Q: Which surface of this bacterial DUF951 domain-containing protein does the antibody Fv cover?

Target: MIDKIQVGDILELPKKHPCGGNRWIVLFSGVDIKLKCEKCGRIVMLPRIEVRRKAKKVGEVNLEELLKYE

Starting Fv: VH: QVQLVQSGAEVKKPGASVKVSCKASGYIVIKYHIHWVRQAPGQGLEWMGYIYFGNGYTKYAQNFQDRVTMTRDTSISTAYMELSRLRSDDTAVYYCAREPADTYAPRLDYWGQGTTVTVSS VL: DIVMSQSPSSLSASVGDRVTITCKSSQSVYYDMIKINYLAWYQQKPGKSPKLLIYWASTRESGVPDRFSGSGSGTDFTLTISSLQPEDFATYYCQQRLDPSTFGQGTKLEIK

A model of the two together, with the target as the first chain:
Amino acid sequence: MIDKIQVGDILELPKKHPCGGNRWIVLFSGVDIKLKCEKCGRIVMLPRIEVRRKAKKVGEVNLEELLKYE
Amino acid sequence: QVQLVQSGAEVKKPGASVKVSCKASGYIVIKYHIHWVRQAPGQGLEWMGYIYFGNGYTKYAQNFQDRVTMTRDTSISTAYMELSRLRSDDTAVYYCAREPADTYAPRLDYWGQGTTVTVSS
Amino acid sequence: DIVMSQSPSSLSASVGDRVTITCKSSQSVYYDMIKINYLAWYQQKPGKSPKLLIYWASTRESGVPDRFSGSGSGTDFTLTISSLQPEDFATYYCQQRLDPSTFGQGTKLEIK
């Protein structure tokens, strides 16, 4: 179970996105976590408790790179 | 006033390549995929692939994998589909269509007008 | 690739009829992480670009008349037109939108 989830974190989830990617960039961190697929750009909202339980932090993007995705 | 405007009709010989453009306007292009779908005369819709405008990621249908290249130029909001080693059964109308990337809705909601490509000797 | 099979390939019906078109996928198109069916329906009239009718199997696109409805889940999907109108003469396509995506072969609807 990961402790903190912050905007810019790159998370790995055990269930792959249909595009074959399993890495997600955190766009918003509240009671739900907004995640953007690193490959295809699809966005999902997942409950914070599920993300904390299932995800693994594997990296982070800097703020400048994150702004490119907005 | 979302628009997708495609390049004009093309006549090609077998063995050549064709590059069709799709210029987008009226929306934030980096939040969308552009799909390419073709339709041979009297036939159904055939999905070719898509490109994510945000980062250039592509996914192609397996039977086009070795002949198709999809690209985009964000500075002019234009997507391109290039099909190489053309043969007569590539004669079709080629469409671009947008899909929101920032939702998980399978919505090809705006389509280009189509580009007729004729491959003949 | 997931094969999408539509039935029937063509049909003729009268104005006012209830029309049902089916679409079967060779594999489930249900995406369980967010609990949706990745399936859409399109209408295409001769010489025109396709028009989106239904997405998520059952959600009607804005501006689409309420006589159009979609149902089904997993592998079996249905498009229904509850009271056929003359302007509904067209070919109808289902699309599964997993990666890679595929279209059904189409159903041509002719008005008697």

A: It covers a strand carrying Arg42, Ile43 and Val44, plus the loops around Pro18 and Cys40. Antibody residues are marked VH or VL, unmarked residues are the target's, and numbering is sequential along each chain. All structures and changes in binding here come from computation, not measurement.

Q: What does VH Tyr104→Asp/Arg107→Tyr do?

A: Predicted affinity falls. VH Tyr104 lies against Ile43 and Val44, while VH Arg107 has no lasting contact. The mutant cannot be placed reliably; lost hydrophobic packing may contribute, but the swaps cannot be separated.

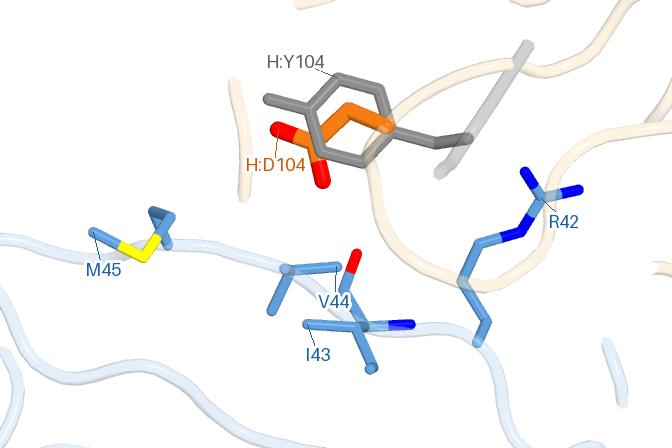
VH Tyr104→Asp near Ile43 and Val44, with the old side chain gray, the new one orange and target residues blue. The close-ups each come from a single predicted structure, whose polar contacts are dashed; a bond that most other predictions lack is treated as absent in the text.

Q: And VH Tyr57→Asp/VL Tyr31→Asp?

A: This is predicted to bind far more weakly, with no dependable structure. VH Tyr57 rests on Lys39 and Cys40, and VL Tyr31 on His17 and Pro18. Short, charged aspartates probably cannot replace those broad rings.

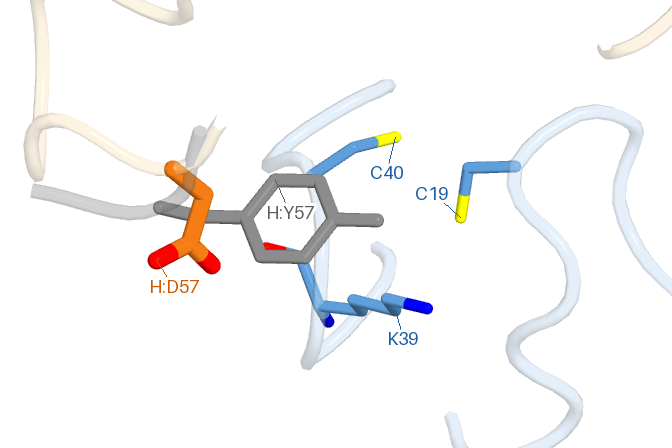
VH Tyr57→Asp beside Cys19, Lys39 and Cys40.

Q: What about VH Ile30→Val/Tyr52→Ile/Ala101→Leu/Tyr104→Lys?

A: It comes out behind in the prediction, its placement uncertain. VH Tyr52 hydrogen-bonds to Lys36 and covers Cys40 and Gly41, and isoleucine cannot form that bond. The VH Tyr104 ring also goes, so the cause is unclear.

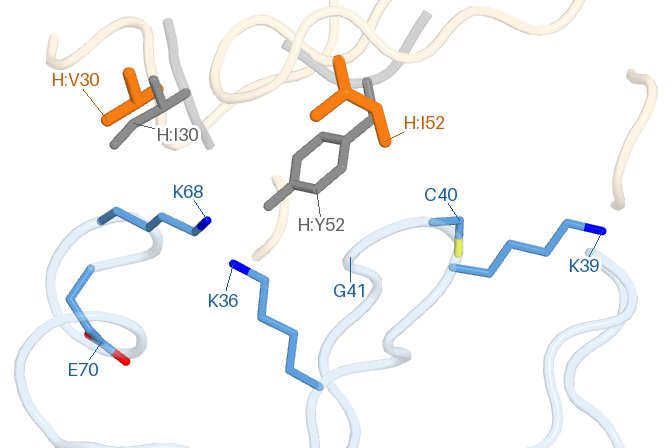
VH Tyr52→Ile/Ile30→Val, with Lys36, Cys40, Gly41 and Glu70.

Q: How does VH Thr103→Ile fare?

A: Predicted affinity decreases sharply, and no clear binding mode emerges. VH Thr103 bonds to Arg42 through its backbone, which isoleucine shares, so that contact does not explain the drop.

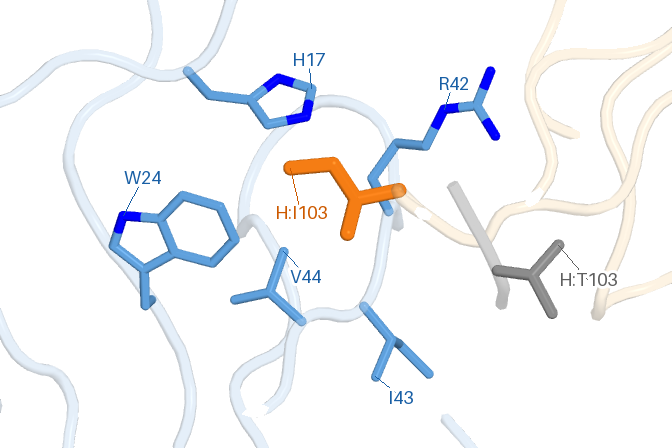
VH Thr103→Ile overlaid on the parent structure near Arg42, Ile43 and Val44.

Q: And VH Tyr52→Thr?

A: The modelled interaction gets much weaker, leaving the geometry unresolved. Threonine has a hydroxyl but is probably too short to reach Lys36 or cover Cys40 and Gly41.

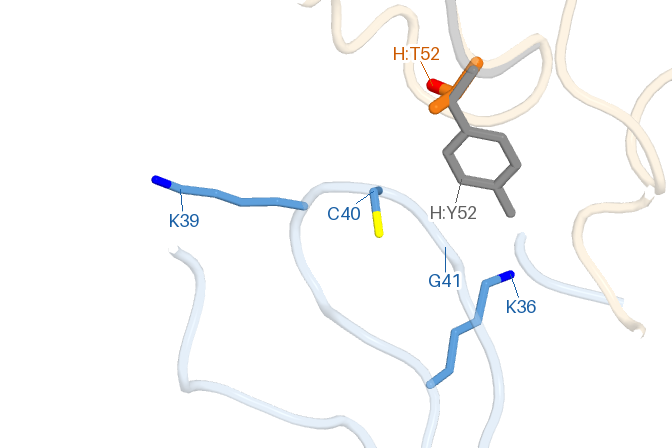
VH Tyr52→Thr overlaid on the parent structure beside Lys36, Cys40 and Gly41.

Q: What happens with VH Ala101→Val?

A: Predicted affinity rises, and this becomes the parent sequence. Alanine only grazes the target, whereas valine sits against Gly41 and forms a backbone-to-backbone hydrogen bond with Ile43. That closer fit apparently outweighs losing the backbone bonds from VH Pro100 and VH Thr103 to Arg42, and VH Asp102's contact with Ile43.

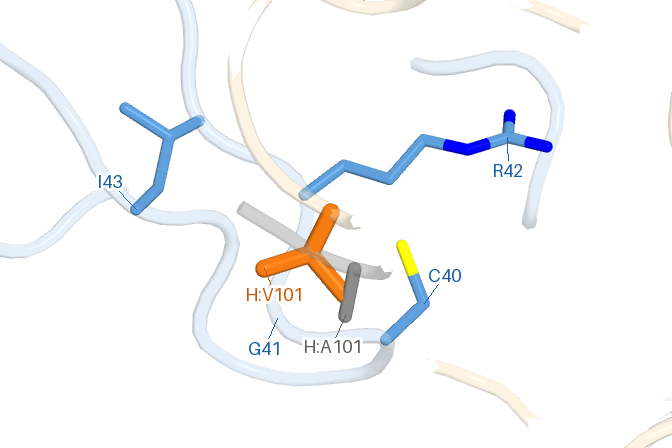
VH Ala101→Val beside Gly41, Arg42 and Ile43.

Q: And VH Tyr104→Glu with VL Met33→Val/Ile34→Val/Tyr38→Trp?

A: Predicted affinity is about level, so the parent sequence stays. VH Glu104 keeps contact with Val44 and bonds to the Met45 backbone, but gives up His17 and Arg42. VL Val33 trades Trp24 and Val44 for Lys15 and Leu46, VL Val34 stays on Val44, and VL Trp38 reaches Pro18 and Arg42. Gains and losses may cancel.

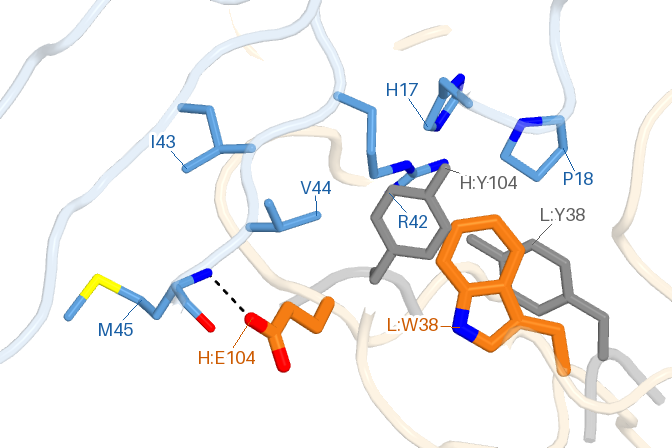
VH Tyr104→Glu/VL Tyr38→Trp, with Pro18, Arg42, Val44 and Met45.

Q: What does VH Tyr52→Gln do?

A: It is predicted to bind much more weakly, without a trustworthy placement. Glutamine can hydrogen-bond, but presumably misses the ring's flat fit over Cys40 and Gly41.

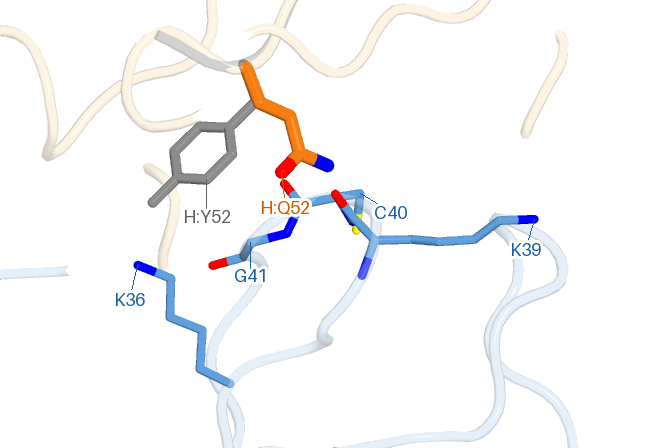
VH Tyr52→Gln superimposed on the parent structure near Lys36, Cys40 and Gly41.

Q: And VH Thr103→Ile, now alongside VH Val101?

A: It again comes out far behind in the prediction, with no settled arrangement. Here the threonine merely brushes Ile43, so contacts explain little; an effect on loop shape is possible.

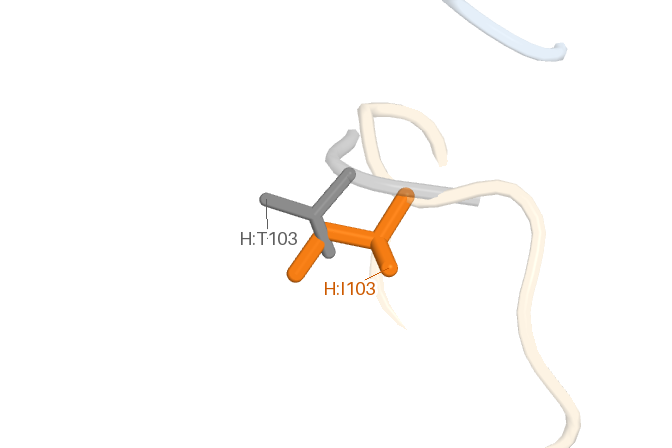
The VH Thr103→Ile swap in close-up.

Q: What about VH Ile30→Trp/VL Tyr31→Met?

A: Predicted affinity falls steeply, and the complex is poorly defined. VL Tyr31 leans on Pro18, a pairing that suits aromatic rings. VH Ile30 has no persistent contact, though tryptophan's bulk could also interfere.

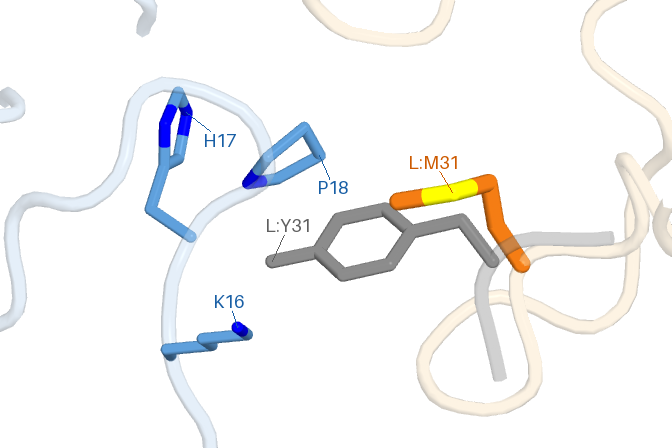
VL Tyr31→Met overlaid on the parent structure beside His17 and Pro18.

Q: How does VH Tyr52→Phe/Asn55→Glu fare?

A: The modelled interaction gets far weaker, with no reliable geometry. Phenylalanine lacks the hydroxyl for Lys36, and glutamate cannot donate the hydrogen bond VH Asn55 makes to the Lys39 backbone. Either loss could be responsible.

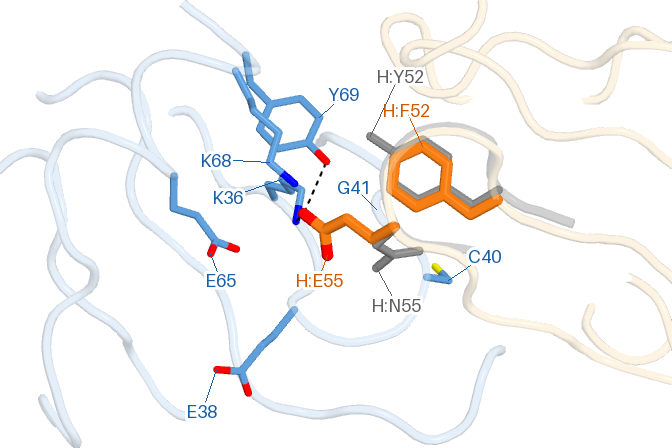
VH Tyr52→Phe/Asn55→Glu near Lys36, Glu38, Cys40 and Gly41.

Q: And VH Ile30→Met/Tyr52→Ile with VL Tyr31→Glu/Leu98→Met?

A: Predicted affinity decreases greatly, and the new contacts are uncertain. The mutant removes VH Tyr52's hold on Lys36 and alters VL Tyr31 and VL Leu98, both touching Pro18, so two patches probably suffer together.

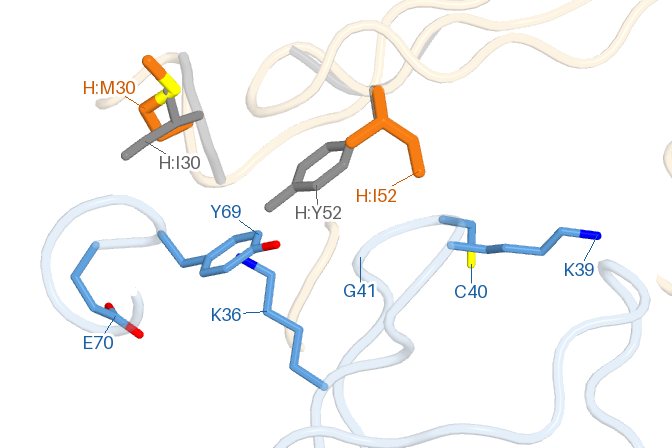
VH Tyr52→Ile/Ile30→Met superimposed on the parent structure, with Lys36, Cys40 and Glu70.

Q: What happens with VH Ile28→Thr/VL Arg97→Gly?

A: It is predicted to bind more tightly, and both swaps join the parent sequence. Glycine removes a positive charge close to Arg42, and VH Tyr50 now settles against that target arginine, although VL Asp99 leaves Pro18. VH position 28 has no steady contact either way, so relieved repulsion is the likelier cause, but neither swap is tested alone.

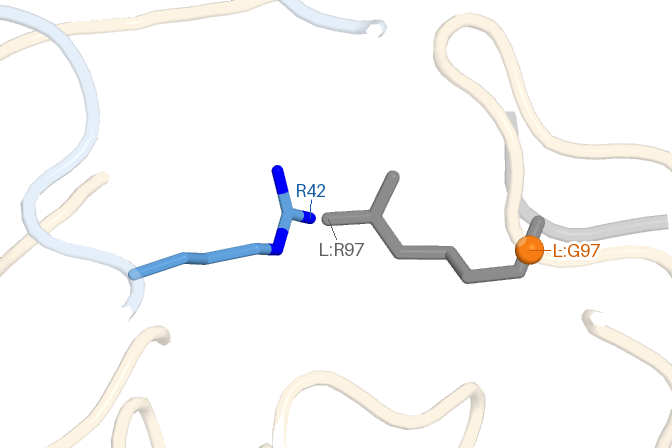
VL Arg97→Gly beside Arg42.

Q: And VH Val101→Ala/Pro106→Ser with VL Tyr30→Leu/Pro100→Val?

A: Predicted affinity increases, and all four carry forward. The restored VH Ala101 only skims Ile43, and the other three positions have no lasting contact before or after. Elsewhere, VH Lys31 gains a bond to the Glu70 backbone and VH Thr103 presses on Ile43, while VH Tyr104 leaves His17 and Arg42. Replacing two prolines may let the loops resettle, but no single swap can be credited.

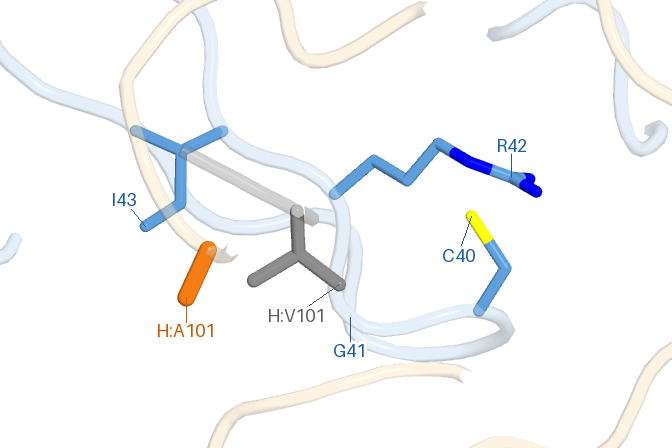
VH Val101→Ala near Gly41, Arg42 and Ile43.

Q: What about VH Asn55→Trp/Lys59→Trp?

A: It comes out far behind in the prediction and cannot be positioned with confidence. VH Asn55 and VH Lys59 bond to the backbones of Lys39 and Cys19 respectively, and bulky tryptophans probably cannot reproduce those bonds.

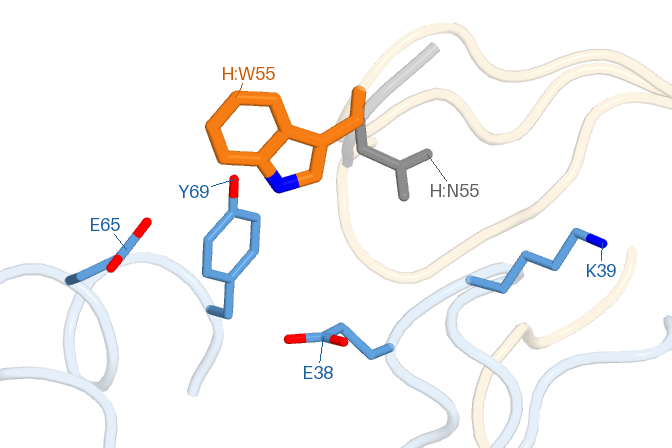
VH Asn55→Trp overlaid on the parent structure near Glu38, Lys39 and Tyr69.

Q: Which design is best overall?

A: The one carrying VH Ile28→Thr/Pro106→Ser and VL Tyr30→Leu/Arg97→Gly/Pro100→Val. It is predicted to bind far more tightly than the start, with moderate confidence in the modelled interface.

Its sequence: VH: QVQLVQSGAEVKKPGASVKVSCKASGYTVIKYHIHWVRQAPGQGLEWMGYIYFGNGYTKYAQNFQDRVTMTRDTSISTAYMELSRLRSDDTAVYYCAREPADTYASRLDYWGQGTTVTVSS VL: DIVMSQSPSSLSASVGDRVTITCKSSQSVLYDMIKINYLAWYQQKPGKSPKLLIYWASTRESGVPDRFSGSGSGTDFTLTISSLQPEDFATYYCQQGLDVSTFGQGTKLEIK

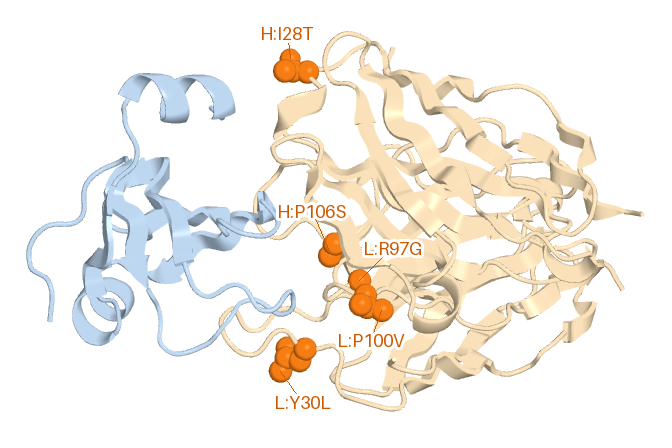
The final complex, with the target pale blue, the Fv pale orange and side chains that differ from the start as orange spheres.

Q: What does this target want from a binder?

A: The predictions favor tyrosine at VH 52, bonding to Lys36 and covering Cys40 and Gly41; every mutant replacing it falls behind. They also favor hydrogen-bond donors for the target's loop backbones, at VH His33, VH Asn55 and VH Lys59. Arg42 suits acidic partners, VH Glu99 and VL Asp99, with VH Tyr50 alongside.

Rings at VH 57 and VL 31 cover Cys40 and Pro18 respectively, while VL Met33, VL Ile34 and VH Tyr104 give Val44 nonpolar neighbours, though the evidence for these comes from combined swaps. The predictions argue against isoleucine at VH 103 and, less directly, against paired tryptophans at VH 55 and VH 59 or a positive charge at VL 97 beside Arg42.